# Substitutions in a minibinder against a GNAT acetyltransferase

The target is a GNAT-family acetyltransferase from Natronoarchaeaceae, possibly a single domain of the full protein.

Target sequence: MECELPDMAAVTIRDAVPADVEGITRVAEQGWTTAYNEVLDDATIEAALAEWYDPSLTRERIADDDVTYLVAVQGDTVVGYASGAAVDDAVVGLGSIYVLPDHWGEGIGTTLLSEFETRWATHGYNVIQLYALADNDIGQSFYRARGYEAVDTRETDLFGETVTDRQYRKELQERKQPTQ

The site spans a helical stretch rich in acidic residues, several strands and their neighbouring loops.

The 93-residue starting binder: SEIKKEKEKAIKALKPMLKLLELKENDEKVIKQIKEDIKAIKKKEFKERVEDIFRKFKEVLKKLKDGAGDAEEKREEAMAEIRTFKFQLYFRQ

Predicted structure:
């Protein structure tokens, strides 16, 4: 008897649409909780989610032509997202990137980041920058493995909690056309 | 929720300034609307920063009209400041 495994839907990357807001919120809730439960107070995590993942604000970011908002989708499920925008001449900020914890290790974060980088490099941006908490070892390792370097460290206030934040940067290169 | 509405008001005022600078256009109807949108901002910190940006924006439009030698440099500086603040309103800094 031949045993057929269930067909796993491929993960695709696309621009977010308003219908994705609930899926994005779920990814953010699980991503923040799993990534930061031993790094930040629970109250800080709750405040950050309420501040930055309010459905109205998420919808506004998705609708803004200046924002790149990507989702990773498997079947009908949003399993990850990445978003950001220009912060200076030729400099883009990666504002957020998260993947459902159950989908970590599947290359989804790498695929989201690579697509984000490619889009901005195509539009003439030379540098991506982002911030990661110094105590977030998983996130920092993810970025270092993909060519990002820490360039600054600062203390900042995150909803009443003092945290150490690191700025990472990567220089983008345009693809060279093949030689004829 | 109140802070999110103030962010939306600030973004609403910033976006047309950025567009006019990108296009190098002086549109008095749009500028008048920007002034009204700034008045709607109640959070002092946001309002003061948008007002400062608006002042610089108007100076740049005048430099462009007058053909000042530093007009392009000042246009780029103003656009960068707008992009920076908009990013800060949308994302963790």
């Amino acid at each position: 008897m031949e045993c057929e495994l269930p067909d796993m839907a491929a993960v695709t990357i696309r621009d977010a649409v308003p219908a994705d807001v609930e899926g994005i919120t779920r990814v953010a809730e699980q991503g923040w909780t799993t990534a930061y439960n031993e790094v930040l107070d629970d109250a800080t995590i709750e405040a950050a989610l309420a501040e930055w993942y309010d459905p109205s604000l998420t919808r506004e970011r998705i609708a803004d032509d200046d924002v790149t908002y990507l989702v990773a989708v498997q079947g009908d499920t949003v399993v990850g997202y990445a978003s950001g925008a220009a912060v200076d001449d030729a400099v883009v900020g990666l504002g957020s990137i998260y993947v459902l914890p159950d989908h970590w290790g599947e290359g989804i974060g790498t695929t989201l980041l690579s697509e984000f980088e490619t889009r901005w490099a195509t539009h003439g941006y030379n540098v991506i920058q982002l911030y990661a908490l110094a105590d977030n070892d998983i996130g920092q390792s993810f970025y270092r493995a993909r060519g990002y370097e820490a360039v600054d460290t600062r203390e900042t206030d995150l909803f009443g909690e003092t945290v150490t934040d690191r700025q990472y940067r990567k220089e983008l290169q345009e693809r060279k056309q093949p030689t004829q | 929720s109140e802070i999110k509405k103030e962010k939306e008001k600030a973004i609403k005022a910033l976006k047309p300034m950025l567009k006019l600078l990108e296009l190098k256009e002086n549109d008095e109807k749009v500028i008048k609307q920007i002034k009204e949108d700034i008045k709607a901002i109640k959070k002092k910190e946001f309002k003061e920063r948008v007002e400062d940006i608006f002042r610089k924006f108007k100076e740049v439009l005048k430099k462009l009209k007058d053909g000042a030698g530093d007009a392009e440099e000042k246009r780029e500086e103003a656009m960068a400041e707008i992009r920076t603040f908009k990013f800060q309103l949308y994302f963790r800094q």

All structures are computed, and each gain, loss or tie in binding is a prediction rather than a measurement. Each mutant is built on and compared with the template, the best design so far.

## E8L

Q: What happens when leucine replaces Glu8 in the binder's first helix?

A: Predicted affinity rises sharply, and this mutant becomes the template. Glu8 hydrogen-bonds to target Ser56, whereas Leu8 rests against target Leu57 and Glu60. Binder Ile3 also gains contact with target Glu51. The benefit probably comes from adding nonpolar packing while removing a negative charge from an acidic neighbourhood.

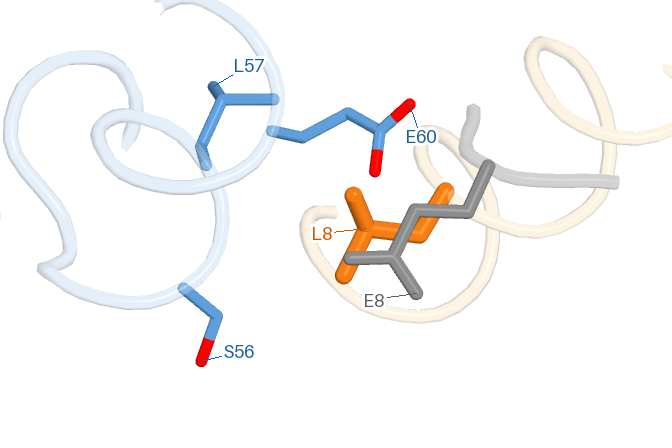
E8L, with the old side chain in gray, the new one in orange, and target Ser56, Leu57 and Glu60 in blue. Only one of the repeated predictions is pictured each time, with dashes for its possible hydrogen bonds; the description keeps to bonds found in a majority of the models.

## F87H

Q: How does histidine fare in place of Phe87, in the binder's fourth helix?

A: It is predicted to diminish binding, so Phe87 stays. Phenylalanine covers Ala85, Val87 and Gly93 on the target's strands, while histidine misses Ala85. A smaller, more polar ring seems less suited to this nonpolar patch.

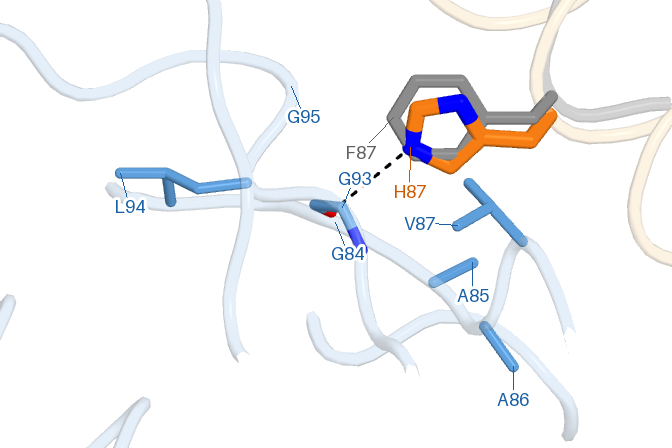
F87H beside target Ala85, Val87 and Gly93.

## L89M

Q: What does methionine do at binder position 89, in the same helix?

A: Predicted affinity falls, and the template keeps Leu89. Both side chains only graze target Leu57. Binder Lys7 loses its packing against target Glu51, but the local contacts do not explain the result.

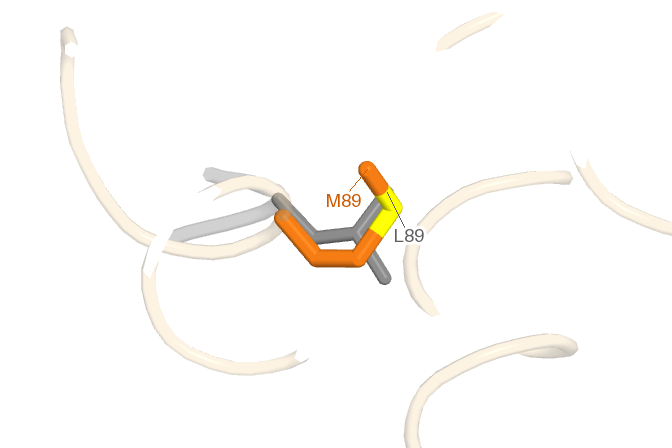
L89M, with no target residue near enough to show.

## F91T

Q: What if binder Phe91, just beyond the fourth helix, becomes threonine?

A: The substitution is predicted to destabilize the complex greatly and is dropped. Phe91 lies against target Arg61, Ser83, Gly84 and Gly95, of which threonine reaches only Gly95. The short side chain probably leaves the space above the glycines largely empty.

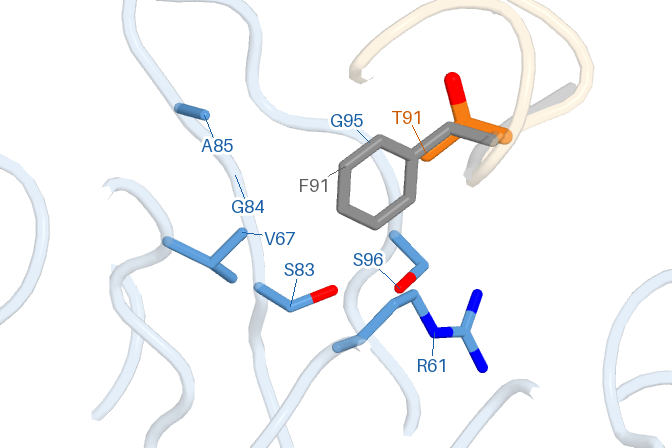
F91T among target Arg61, Ser83, Gly84 and Gly95.

## F91W

Q: How does tryptophan compare with Phe91 in the binder?

A: It is predicted to boost binding and joins the template. Trp91 keeps phenylalanine's partners, adds target Val67 and Ala85, and hydrogen-bonds to target Ser83. Binder Phe87 meanwhile trades target Ala85 for Gly95. The larger ring appears to fill the space better, and its NH offers a hydrogen-bond donor that phenylalanine lacks.

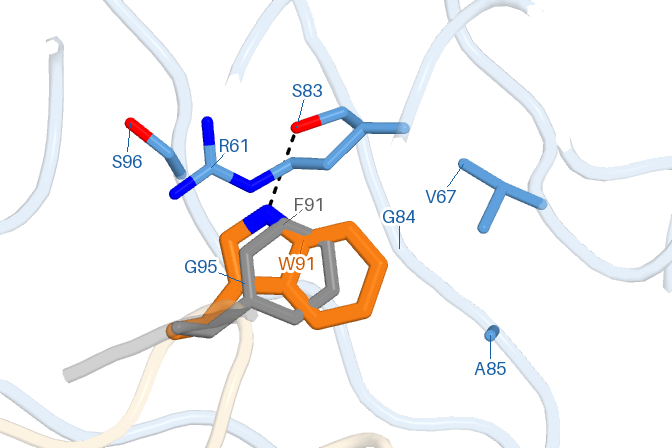
F91W among target Arg61, Val67, Ser83 and Ala85.

## Q93D

Q: What is the effect of aspartate at the binder's last residue, Gln93?

A: Predicted affinity holds about level, and Gln93 stays. Glutamine only brushes the target, while aspartate leans on target Tyr131 and forms a backbone hydrogen bond with target Arg154. Contacts at a chain end may be too mobile to add much.

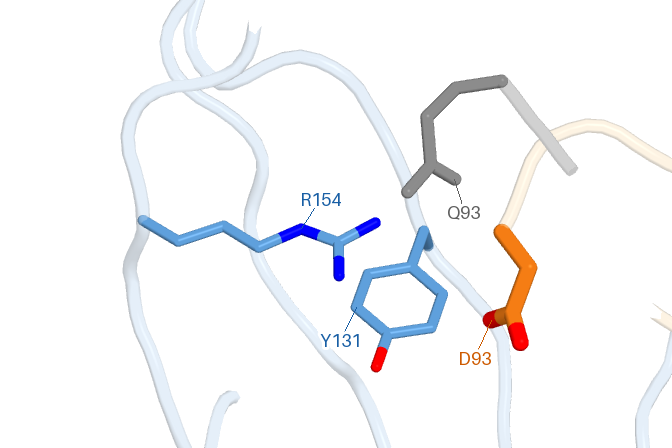
Q93D near target Tyr131 and Arg154, with the old binder overlaid on the new pose.

## Y90K

Q: What follows when lysine replaces Tyr90 in the binder's fourth helix?

A: Predicted affinity falls steeply, so Tyr90 remains. Tyrosine nestles among target Leu57, Glu60, Arg61, Asp64 and Val67, with a hydrogen bond to Asp64 and a backbone one to Arg61. The mutant cannot be placed reliably, leaving its contacts unknown. Loss of the ring's broad packing is a plausible cause.

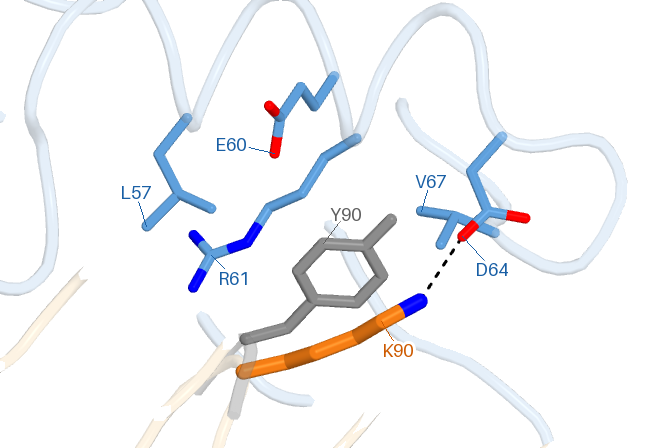
Y90K with target Leu57, Glu60, Arg61, Asp64 and Val67.

## Q93F

Q: How does phenylalanine perform in place of binder Gln93?

A: Predicted binding is essentially unchanged, and the template stands. Glutamine's glancing contacts give way to a backbone hydrogen bond with target Trp52. The ring itself finds no steady packing, which may be why it adds nothing.

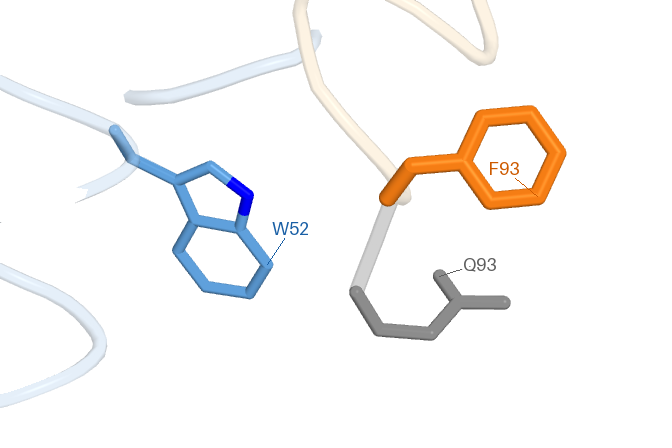
Q93F near target Trp52, with the old binder overlaid on the new pose.

## Y90I

Q: What happens with isoleucine in place of binder Tyr90?

A: It is predicted to diminish binding severely and is set aside. Ile90 retains the packing and backbone hydrogen bond with target Arg61 but loses tyrosine's other partners, including target Asp64. With lysine also faring poorly, the position seems to need the ring's breadth, its hydroxyl, or both.

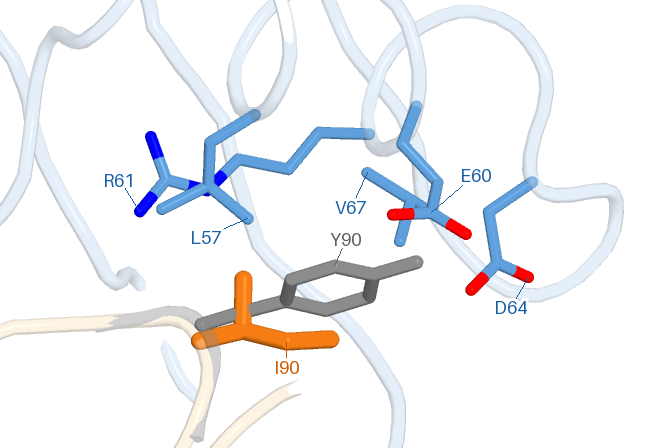
Y90I with target Leu57, Glu60, Arg61, Asp64 and Val67.

## I11F

Q: What if Ile11, in the binder's first helix, becomes phenylalanine?

A: Predicted affinity hardly moves, and Ile11 is kept. Isoleucine touches target Glu60, and phenylalanine reaches target Leu57 as well. Binder Lys15 also gains a salt bridge to target Asp64. Extra contacts evidently need not bring a net benefit.

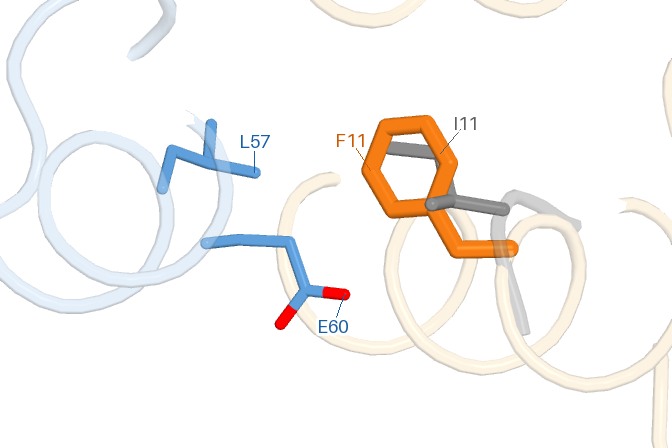
I11F beside target Leu57 and Glu60.

## W91M

Q: How does methionine compare with binder Trp91?

A: This mutant is predicted to destabilize the complex strongly, so Trp91 stays. Methionine still meets target Arg61, Ser83, Gly84 and Gly95, but gives up Val67, Ala85 and the hydrogen bond to Ser83. Together, the variants here suggest a preference for a large, flat aromatic group.

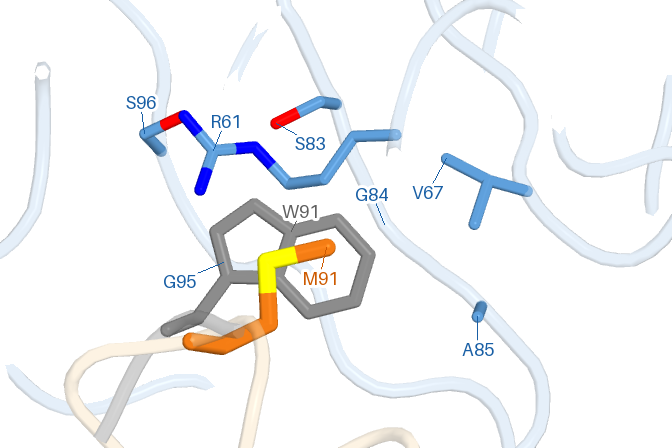
W91M among target Arg61, Val67, Ser83 and Ala85.

## A80G

Q: What does glycine do in place of Ala80, in the binder's fourth helix?

A: The complex is predicted to be about as stable, and the template is unchanged. Alanine touches target Asp88, while glycine has no lasting partner, so that small contact appears dispensable.

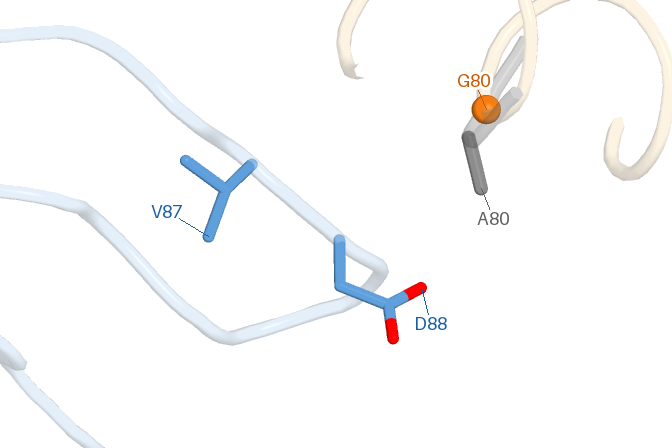
A80G near target Val87 and Asp88.

## E28K

Q: What comes of reversing the charge of Glu28, in the binder's second helix?

A: Predicted binding stays much the same, and Glu28 is retained. Neither residue makes steady contact with the target, which probably explains the tie.

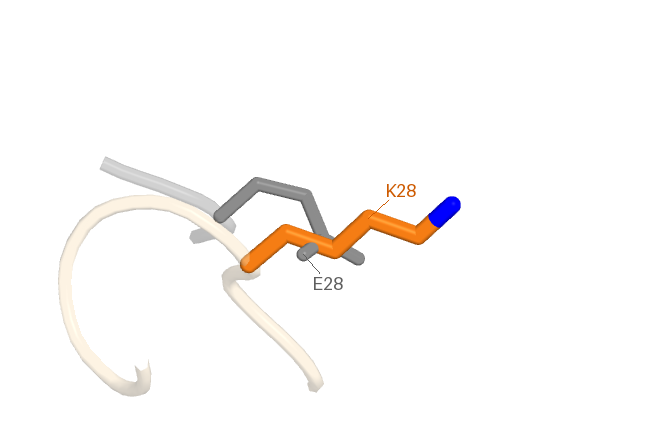
E28K, with no target residue near enough to show.

## F87Y

Q: How does tyrosine fare in place of binder Phe87?

A: It is predicted to preserve binding, and the template keeps Phe87. Both rings cover target Val87, Gly93 and Gly95, and tyrosine adds a hydrogen bond to the backbone of target Leu94. Taken with histidine, this suggests that the six-membered ring matters more than added polarity.

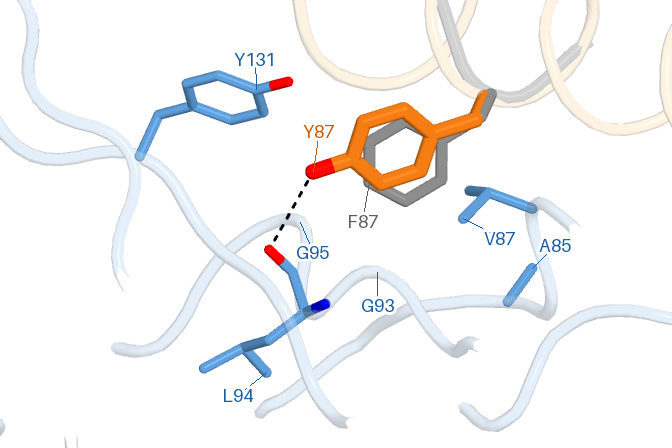
F87Y beside target Val87, Gly93, Leu94 and Gly95.

## K4V

Q: What happens when valine replaces Lys4 in the binder's first helix?

A: The substitution is predicted to stabilize the complex and is carried forward. Lysine forms a salt bridge with target Asp54. Valine gives this up but packs against both Asp54 and target Glu51, and binder Arg92 gains contact with target Leu158. Compact packing may be worth more here than a flexible salt bridge competing with water.

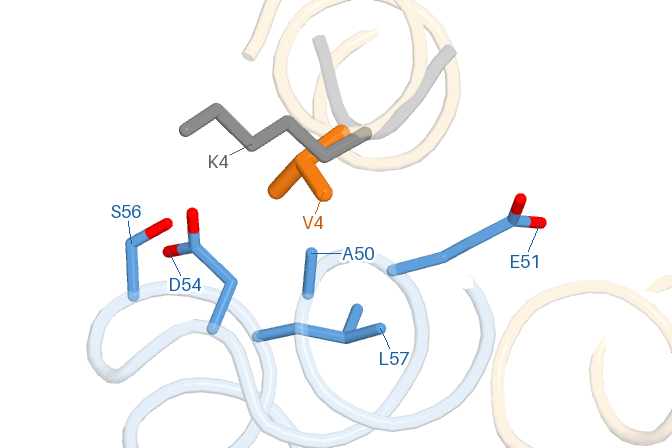
K4V beside target Glu51 and Asp54.

## E73K

Q: What is the effect of lysine in place of Glu73, in the binder's fourth helix?

A: Predicted affinity is about the same, so Glu73 stays. Neither side chain engages the target steadily, and the new positive charge is probably too remote to matter.

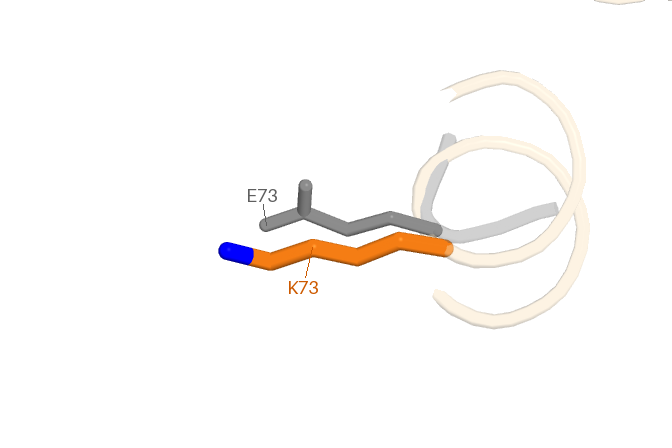
E73K, with no target residue near enough to show.

## Q93W

Q: What if binder Gln93 becomes tryptophan?

A: No appreciable change in binding is predicted, and Gln93 remains. In this template glutamine rests on target Tyr131, whereas tryptophan makes a backbone hydrogen bond to target Trp52. Binder Arg92 shifts from target Trp52 and Leu158 to Tyr131. The tail seems to exchange contacts of similar worth.

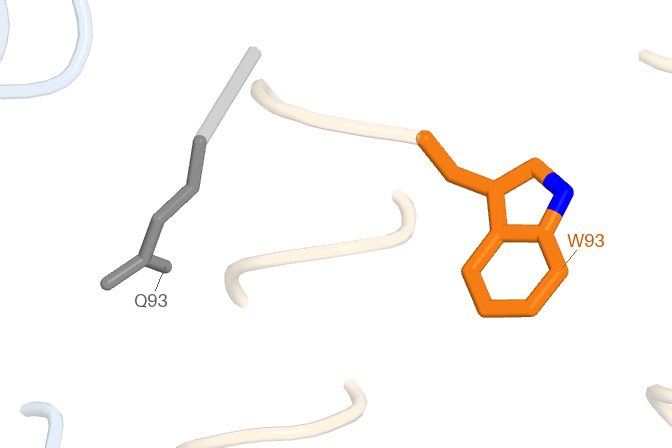
Q93W, with the old binder overlaid on the new pose and no target residue near enough to show.

## The final design

The best design combines E8L, F91W and K4V. Its predicted binding is far stronger than the start's, and its interface is modelled with confidence.

Final sequence: SEIVKEKLKAIKALKPMLKLLELKENDEKVIKQIKEDIKAIKKKEFKERVEDIFRKFKEVLKKLKDGAGDAEEKREEAMAEIRTFKFQLYWRQ

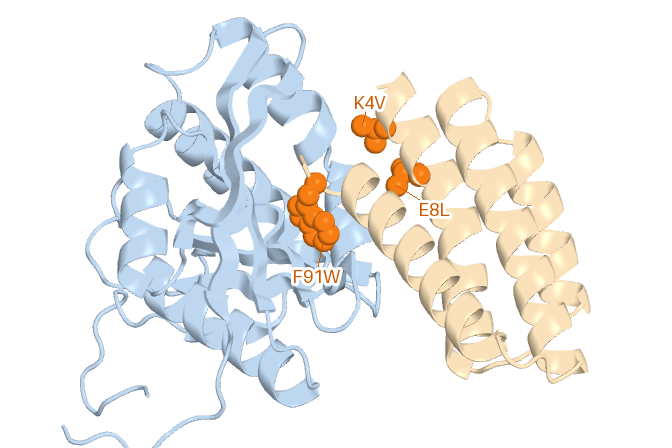
The final complex, with the target in pale blue, the binder in pale orange and the side chains that differ from the start as orange spheres.

## What this target wants from a binder

The predictions favor an aromatic cluster at binder positions 87, 90 and 91. Phenylalanine or tyrosine at 87 covers the target's strands, Tyr90 reaches from target Leu57 to Val67, and Trp91 lies over target Gly84 and Gly95 while hydrogen-bonding to Ser83. On the binder's first helix, they favor nonpolar Val4 and Leu8 over the original charged residues, and on the fourth, leucine over methionine at 89.

Binder Lys7, Lys15, Lys86 and Arg92 form modelled salt bridges with the target's acidic residues, although no mutant tests their worth. The substitutions tried at binder positions 11, 28, 73, 80 and 93 make little predicted difference. The changes to avoid are those that erode the aromatic cluster: histidine at 87 and, above all, non-aromatic side chains such as lysine or isoleucine at 90 and threonine or methionine at 91.